Fitting a minibinder to a bacterial four helix bundle

The binder covered a largely helical face of a bacterial four helix bundle protein, where a hydrophobic patch lay among polar and charged side chains. All structures and binding effects here were computed estimates, and none was tested experimentally.

Target sequence: MFKFENLKVYQKALVFADIVYRITNSWPKQEIYGLTNQFRRAAISIALNIAEGSSRTNKDFSHFLSLARGSCFECVAILMIAKNQKLITNNQYLDIYGKCLEMSKMLSSLRTKINGN

Starting binder, 94 residues: GDEDMLKLIAETVEEISKLPKKLQDIKYMLLAIAAKAYGEGDESVKNVAMKFINTAAGGEELEAIYDKHKDEDDEAFYQKATEELVEKVADELN

The binder's first two helices lay against the target's F73, V76, A77, M80 and I81, reaching its R69 on one side and the loop bearing Y33 on another. Each step applied edits to the best design so far and was compared with it.

1. The short version for L6A+I33V+G39L was likely far worse binding. No reliable pose emerged. Binder L6 had rested on target F73, V76 and M80, and the backbone of binder G39 had hydrogen-bonded to target R69. Shrinking the first may have left a cavity, while enlarging the second may have caused crowding.

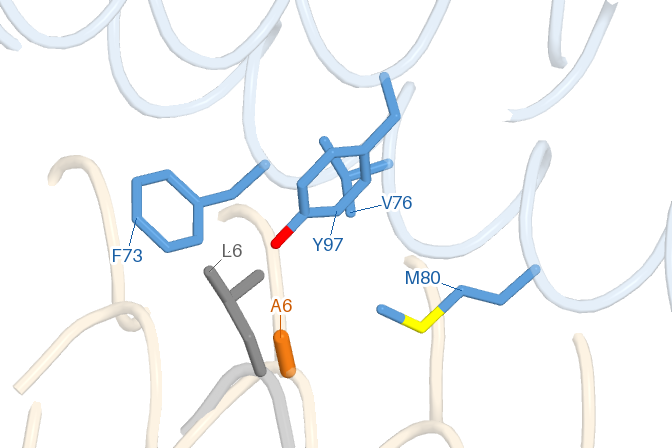
L6A near target F73, V76, M80 and Y97, with the variant laid onto the earlier pose (old side chain gray, new orange, target blue). In every panel, a dashed line is a polar contact in that particular model; the text goes by what most predictions agree on, which may be fewer bonds.

2. In silico, T12S+N54K left affinity about the same. Neither position contacted the target consistently before or after, which probably explained the tolerance. The starting design stayed.

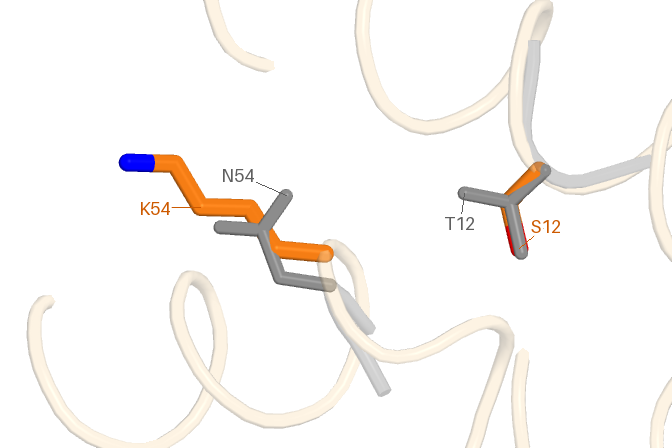
T12S and N54K, with no target residue close enough to draw.

3. The mutant A32Y+G39D+K46W+Y78I was classified as strongly affinity-reducing by prediction. It could not be placed reliably on the target. Binder A32 had touched target I78, and binder Y78 had met target Y33. Removing binder K46's like charge near target R69 might have helped, but any benefit was hidden, perhaps by the added bulk at binder positions 32 and 39.

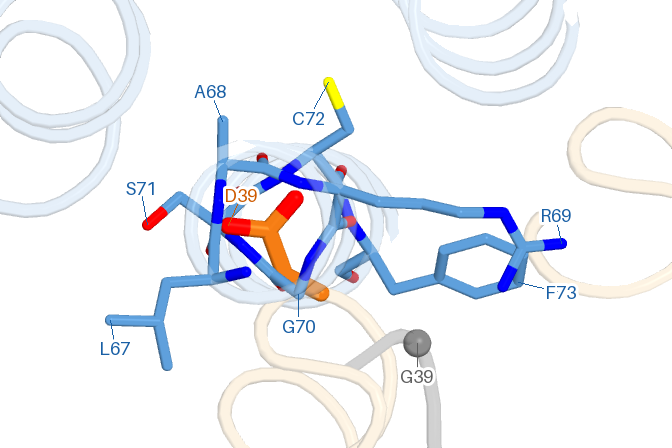
G39D beside target R69, G70 and F73, with the variant laid onto the earlier pose.

4. Modeled next was K21E+G39A, which appeared to impair binding greatly. Binder position 21 lost its hydrogen bond to the backbone of target E31. Binder A39 kept the backbone bond to target R69 and added contact with R69 and F73. The lost bond could have mattered, or even a methyl group may have strained the fit.

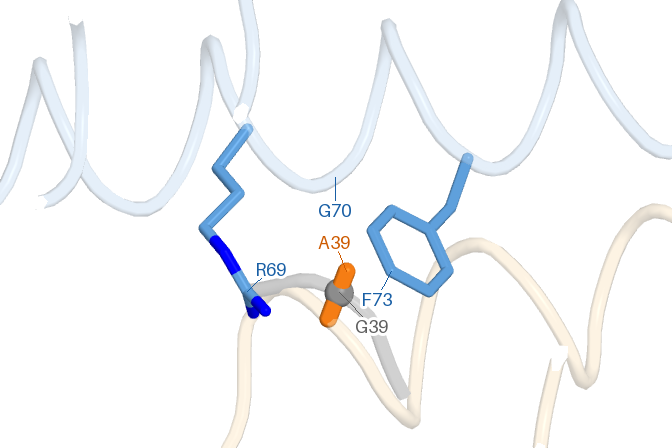
G39A with target R69, G70 and F73.

5. With D73E+E75N+Y78F, binding rose, per the model. Binder position 75, previously without steady contact, now hydrogen-bonded to target Y33 and lay against it. Binder F78, lacking tyrosine's hydroxyl, traded target Y33 for G34 and Q38, while binder E73 made no lasting contact. A neutral amide beside a nonpolar ring plausibly suited this loop, though neither edit was isolated. All three were carried forward.

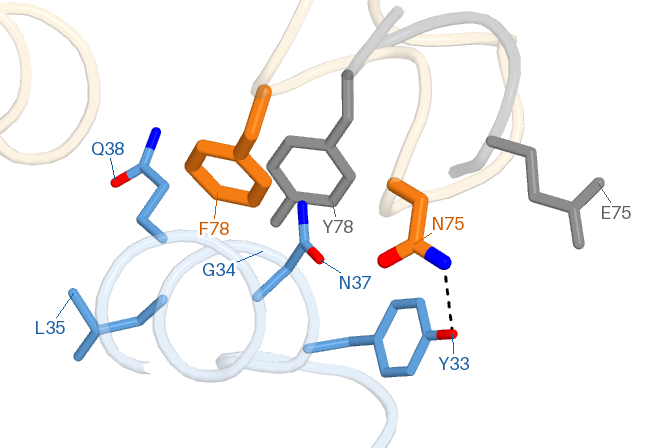
Y78F and E75N near target Y33, G34 and Q38, with the old binder laid onto the new pose.

6. For M29L+A32G, the verdict was likely better binding. Binder position 29 only grazed target Q38 before and after, and position 32 lost a faint contact with target A77 while keeping one with E74. The contacts did not explain the gain. This became the best design so far.

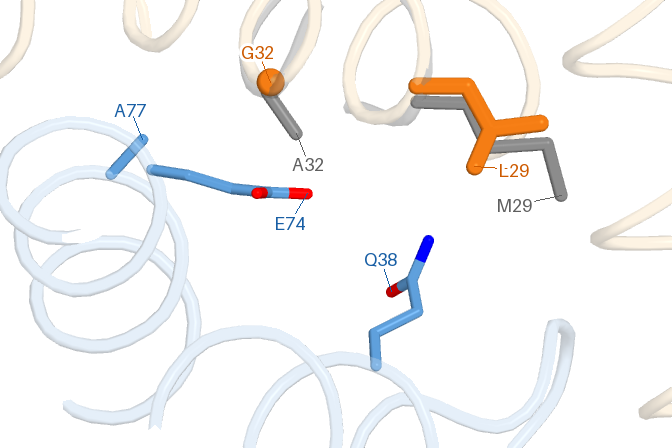
A32G and M29L near target Q38, E74 and A77.

7. In silico, A35L+Y38F+G39E+F77K lowered affinity sharply. The pose shifted: binder L35 merely brushed target F73, where alanine had sat snugly, and binder position 38 lost that ring altogether. Binder E39 touched target G70 but gave up the backbone bond to R69. Larger side chains at 35 and 39 may have pushed the helix out of place.

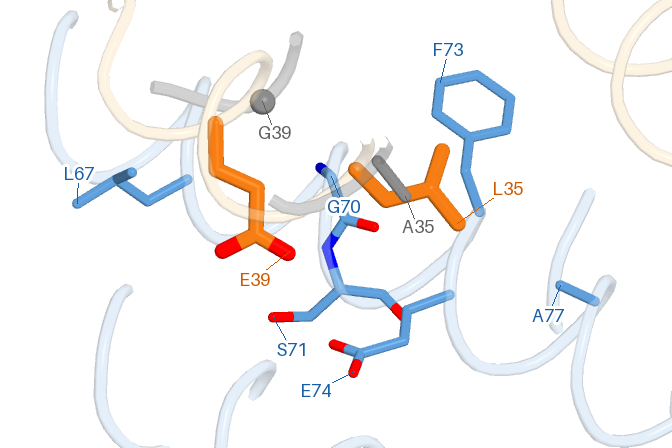
G39E and A35L near target G70, F73, E74 and A77, with the old binder laid onto the new pose.

8. The prediction classed D25A+L29M+G32A+F77G as affinity-enhancing. Binder A25 settled against target Y33, where aspartate had made no steady contact, and binder Q24 and Y28 joined it there. Removing a charge beside an aromatic ring plausibly allowed this closer approach. Restored binder M29 lay against target Q38, while binder position 77 remained without steady contact. Two edits simply undid step 6, leaving D25A+F77G as the net change from step 5. All four were kept.

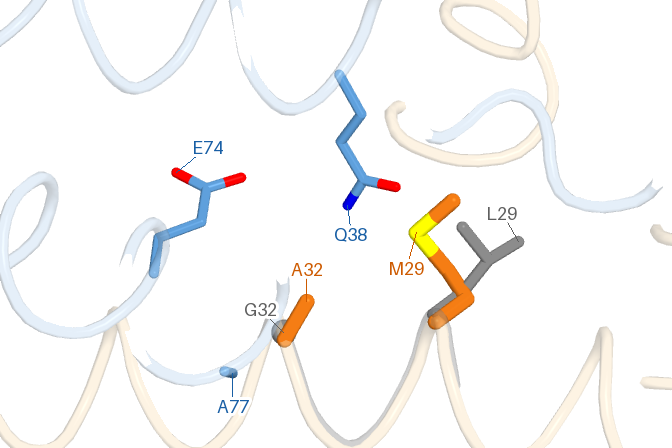
G32A and L29M near target Q38, E74 and A77.

9. When modeled, E14H+K21V+M29Y+A35I appeared to weaken binding severely. Binder V21 lost lysine's contact with target I32, and binder Y29 only skimmed target Q38. Binder I35 added contact with target A77, but binder I9 lost that residue, and binder D74 lost its salt bridge to target R41. The branched isoleucine may have acted as a wedge.

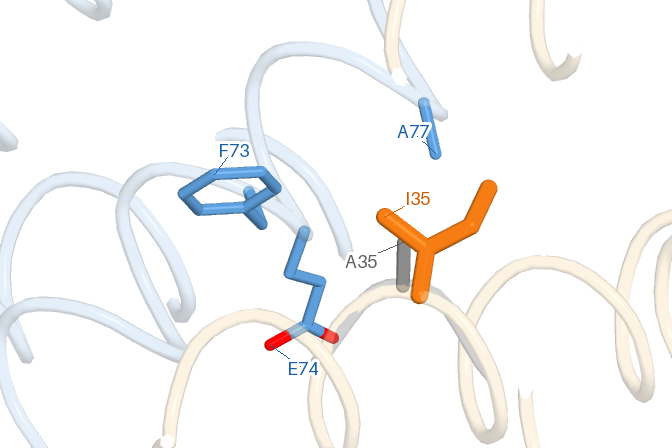
A35I with target F73, E74 and A77.

10. Under V13K+E14K+E73D, binding held roughly steady, per the model. Binder K13 retained valine's contacts with target M80, I81 and N84, presumably through its hydrocarbon stem. It gained a hydrogen bond to target N84 as binder Y28 lost one, perhaps an even trade. The other two positions had little contact, and the edits were not kept.

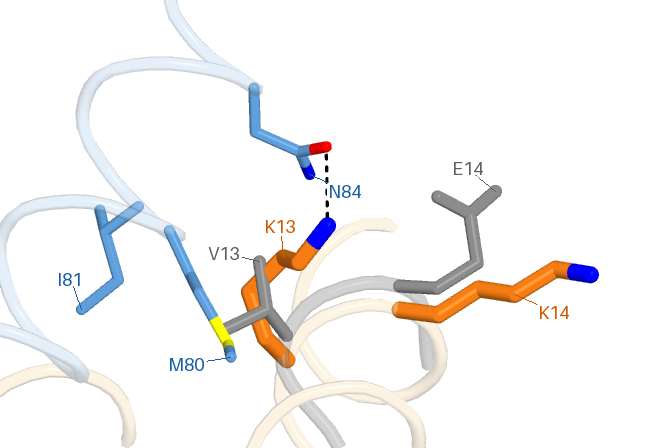
V13K and E14K near target M80, I81 and N84.

11. In short, A25L+A32Y+G39D likely made binding much worse. Binder L25 still met target Y33, and binder Y32 pressed against target Q38, E74 and I78. Binder D39 formed salt bridges with target R69 and R111, but the backbone bond disappeared, as did contacts from binder L6, M29 and K36. Attractive charge pairs apparently could not offset the disturbed fit.

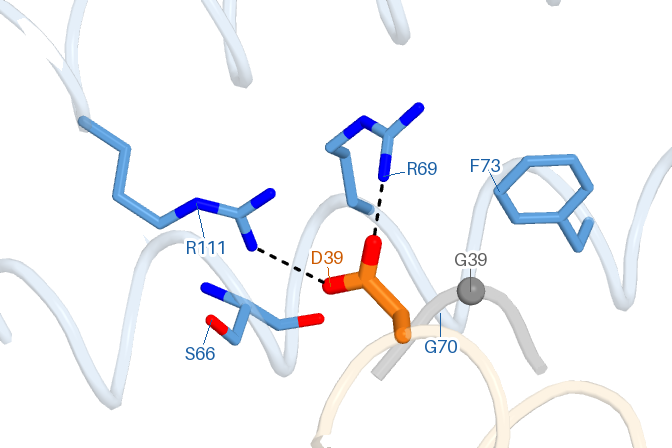
G39D with target R69, F73 and R111.

12. In silico, V13E+E73S+Q79N reduced affinity greatly. Binder E13 made the same contacts as lysine had in step 10. Binder N79, one methylene shorter than glutamine, lost the hydrogen bonds to target R41 and E74, and binder S73 lost a faint contact with target N37. Lost reach at 79 was a plausible cause, though an acid beside the hydrophobic patch could also have been costly.

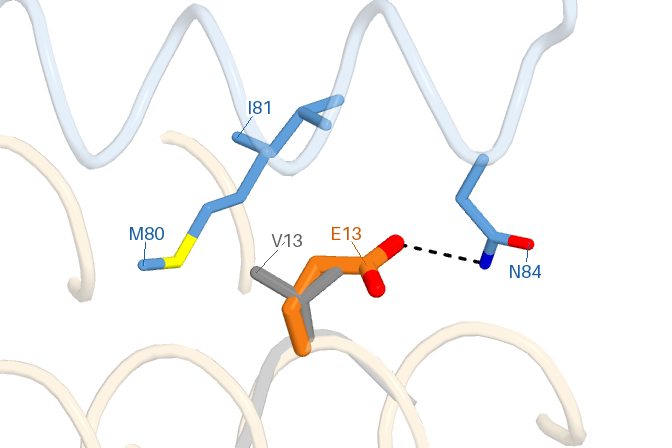
V13E with target M80, I81 and N84.

13. The mutant K36Y+G39R+E40K fell in the strongly affinity-reducing class by prediction. Its pose was too uncertain to read. Binder K36 had lain against target G70 and E74, and binder E40 against target L67. Besides adding bulk, the edits put two positive charges near target R69, which may have repelled them.

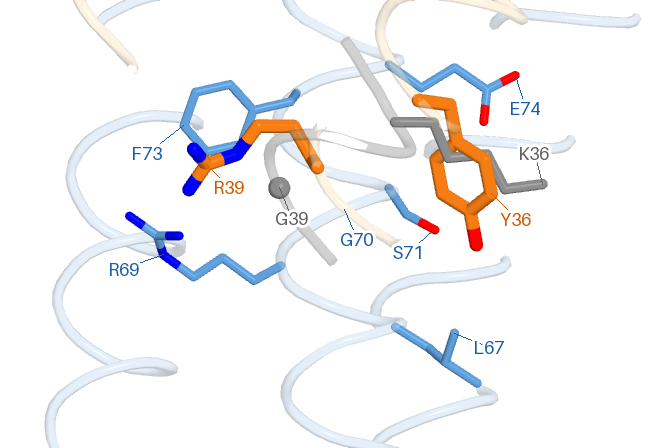
G39R and K36Y near target L67, R69, G70, F73 and E74.

14. The model of L6Q+M29E suggested badly impaired binding. Binder Q6 hydrogen-bonded to target Y97 but lost leucine's contacts with F73 and V76. Binder E29 scarcely reached target Q38, and binder N75 lost its bonds to the backbone of target Y33 and G34. Polar replacements seemed poor substitutes for these two hydrophobic side chains.

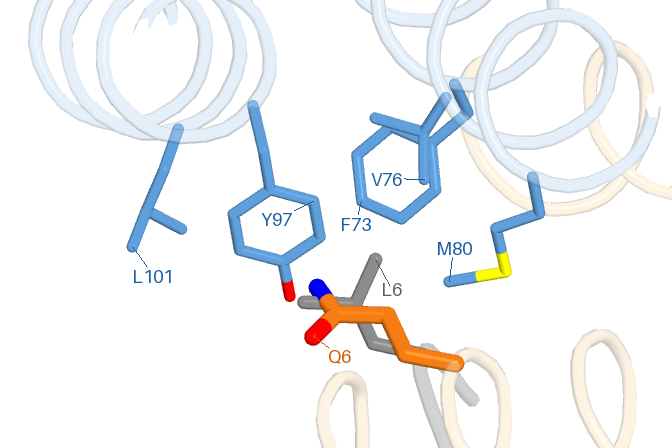
L6Q with target F73, V76, M80, Y97 and L101.

15. With K36R+G39A+Q79S, binding dropped steeply, per the model. Binder R36 gained a salt bridge to target E74, and binder A39 again added contact with target R69 and F73. Binder S79, however, lost both of glutamine's hydrogen bonds. This echoed steps 4 and 12, so either G39A or Q79S, or both, could have been responsible.

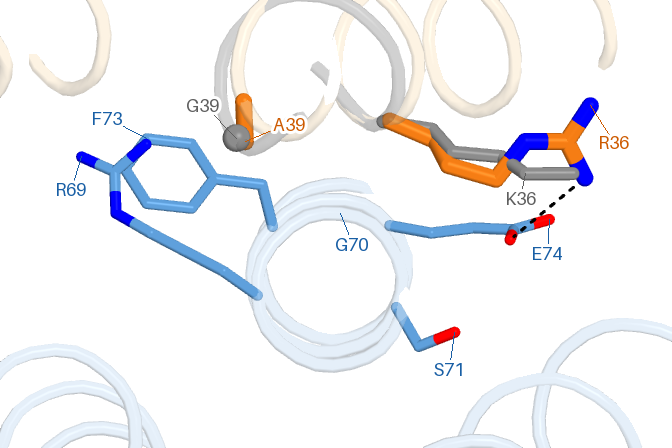
G39A and K36R near target R69, G70, F73 and E74.

16. The summary for A32M+Y38E+E40D was likely no real change in binding. Flexible binder M32 reached target Q38, I78 and I81, binder E38 still lay on target F73, and binder D40 touched target S66 as well as L67. Losses between binder L6 and target Y97, and between binder Y28 and target N84, may have balanced these gains. The edits were not kept.

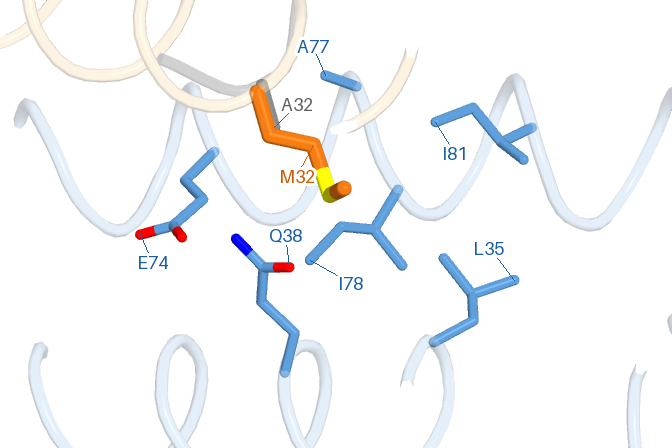
A32M with target Q38, I78 and I81.

The best design overall came from step 8. It carried D25A+D73E+E75N+F77G+Y78F and was predicted to bind far better than the start, with a confidently modeled interface.

Final binder: GDEDMLKLIAETVEEISKLPKKLQAIKYMLLAIAAKAYGEGDESVKNVAMKFINTAAGGEELEAIYDKHKDEEDNAGFQKATEELVEKVADELN

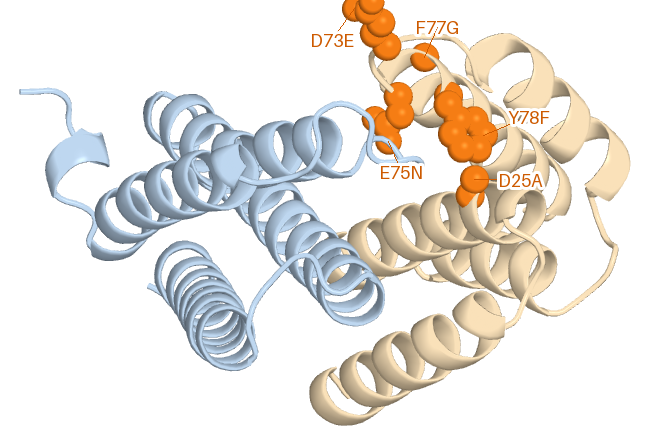
The whole final complex, with the target pale blue, the binder pale orange and side chains differing from the start as orange spheres.

The predictions favored hydrophobic cover for the target's F73, V76, A77, M80 and I81, supplied by binder L6, I9, A10 and V13, although lysine was tolerated at 13. They favored alanine at binder 35 and glycine at 39, close to target F73 and R69. Around target Y33, they favored binder A25 flanked by Q24 and Y28, with K21 against target I32 and M29 against target Q38. Binder D74, N75 and Q79 supplied a polar network converging on target R41, calling for an acid and two amides of suitable reach.

The predictions argued against enlarging binder positions 35 or 39, making 6 small or polar, and shortening 79. Every variant that replaced G39 fared far worse, even when it gained salt bridges. Because edits always came in groups, these preferences remained inferences from recurring patterns.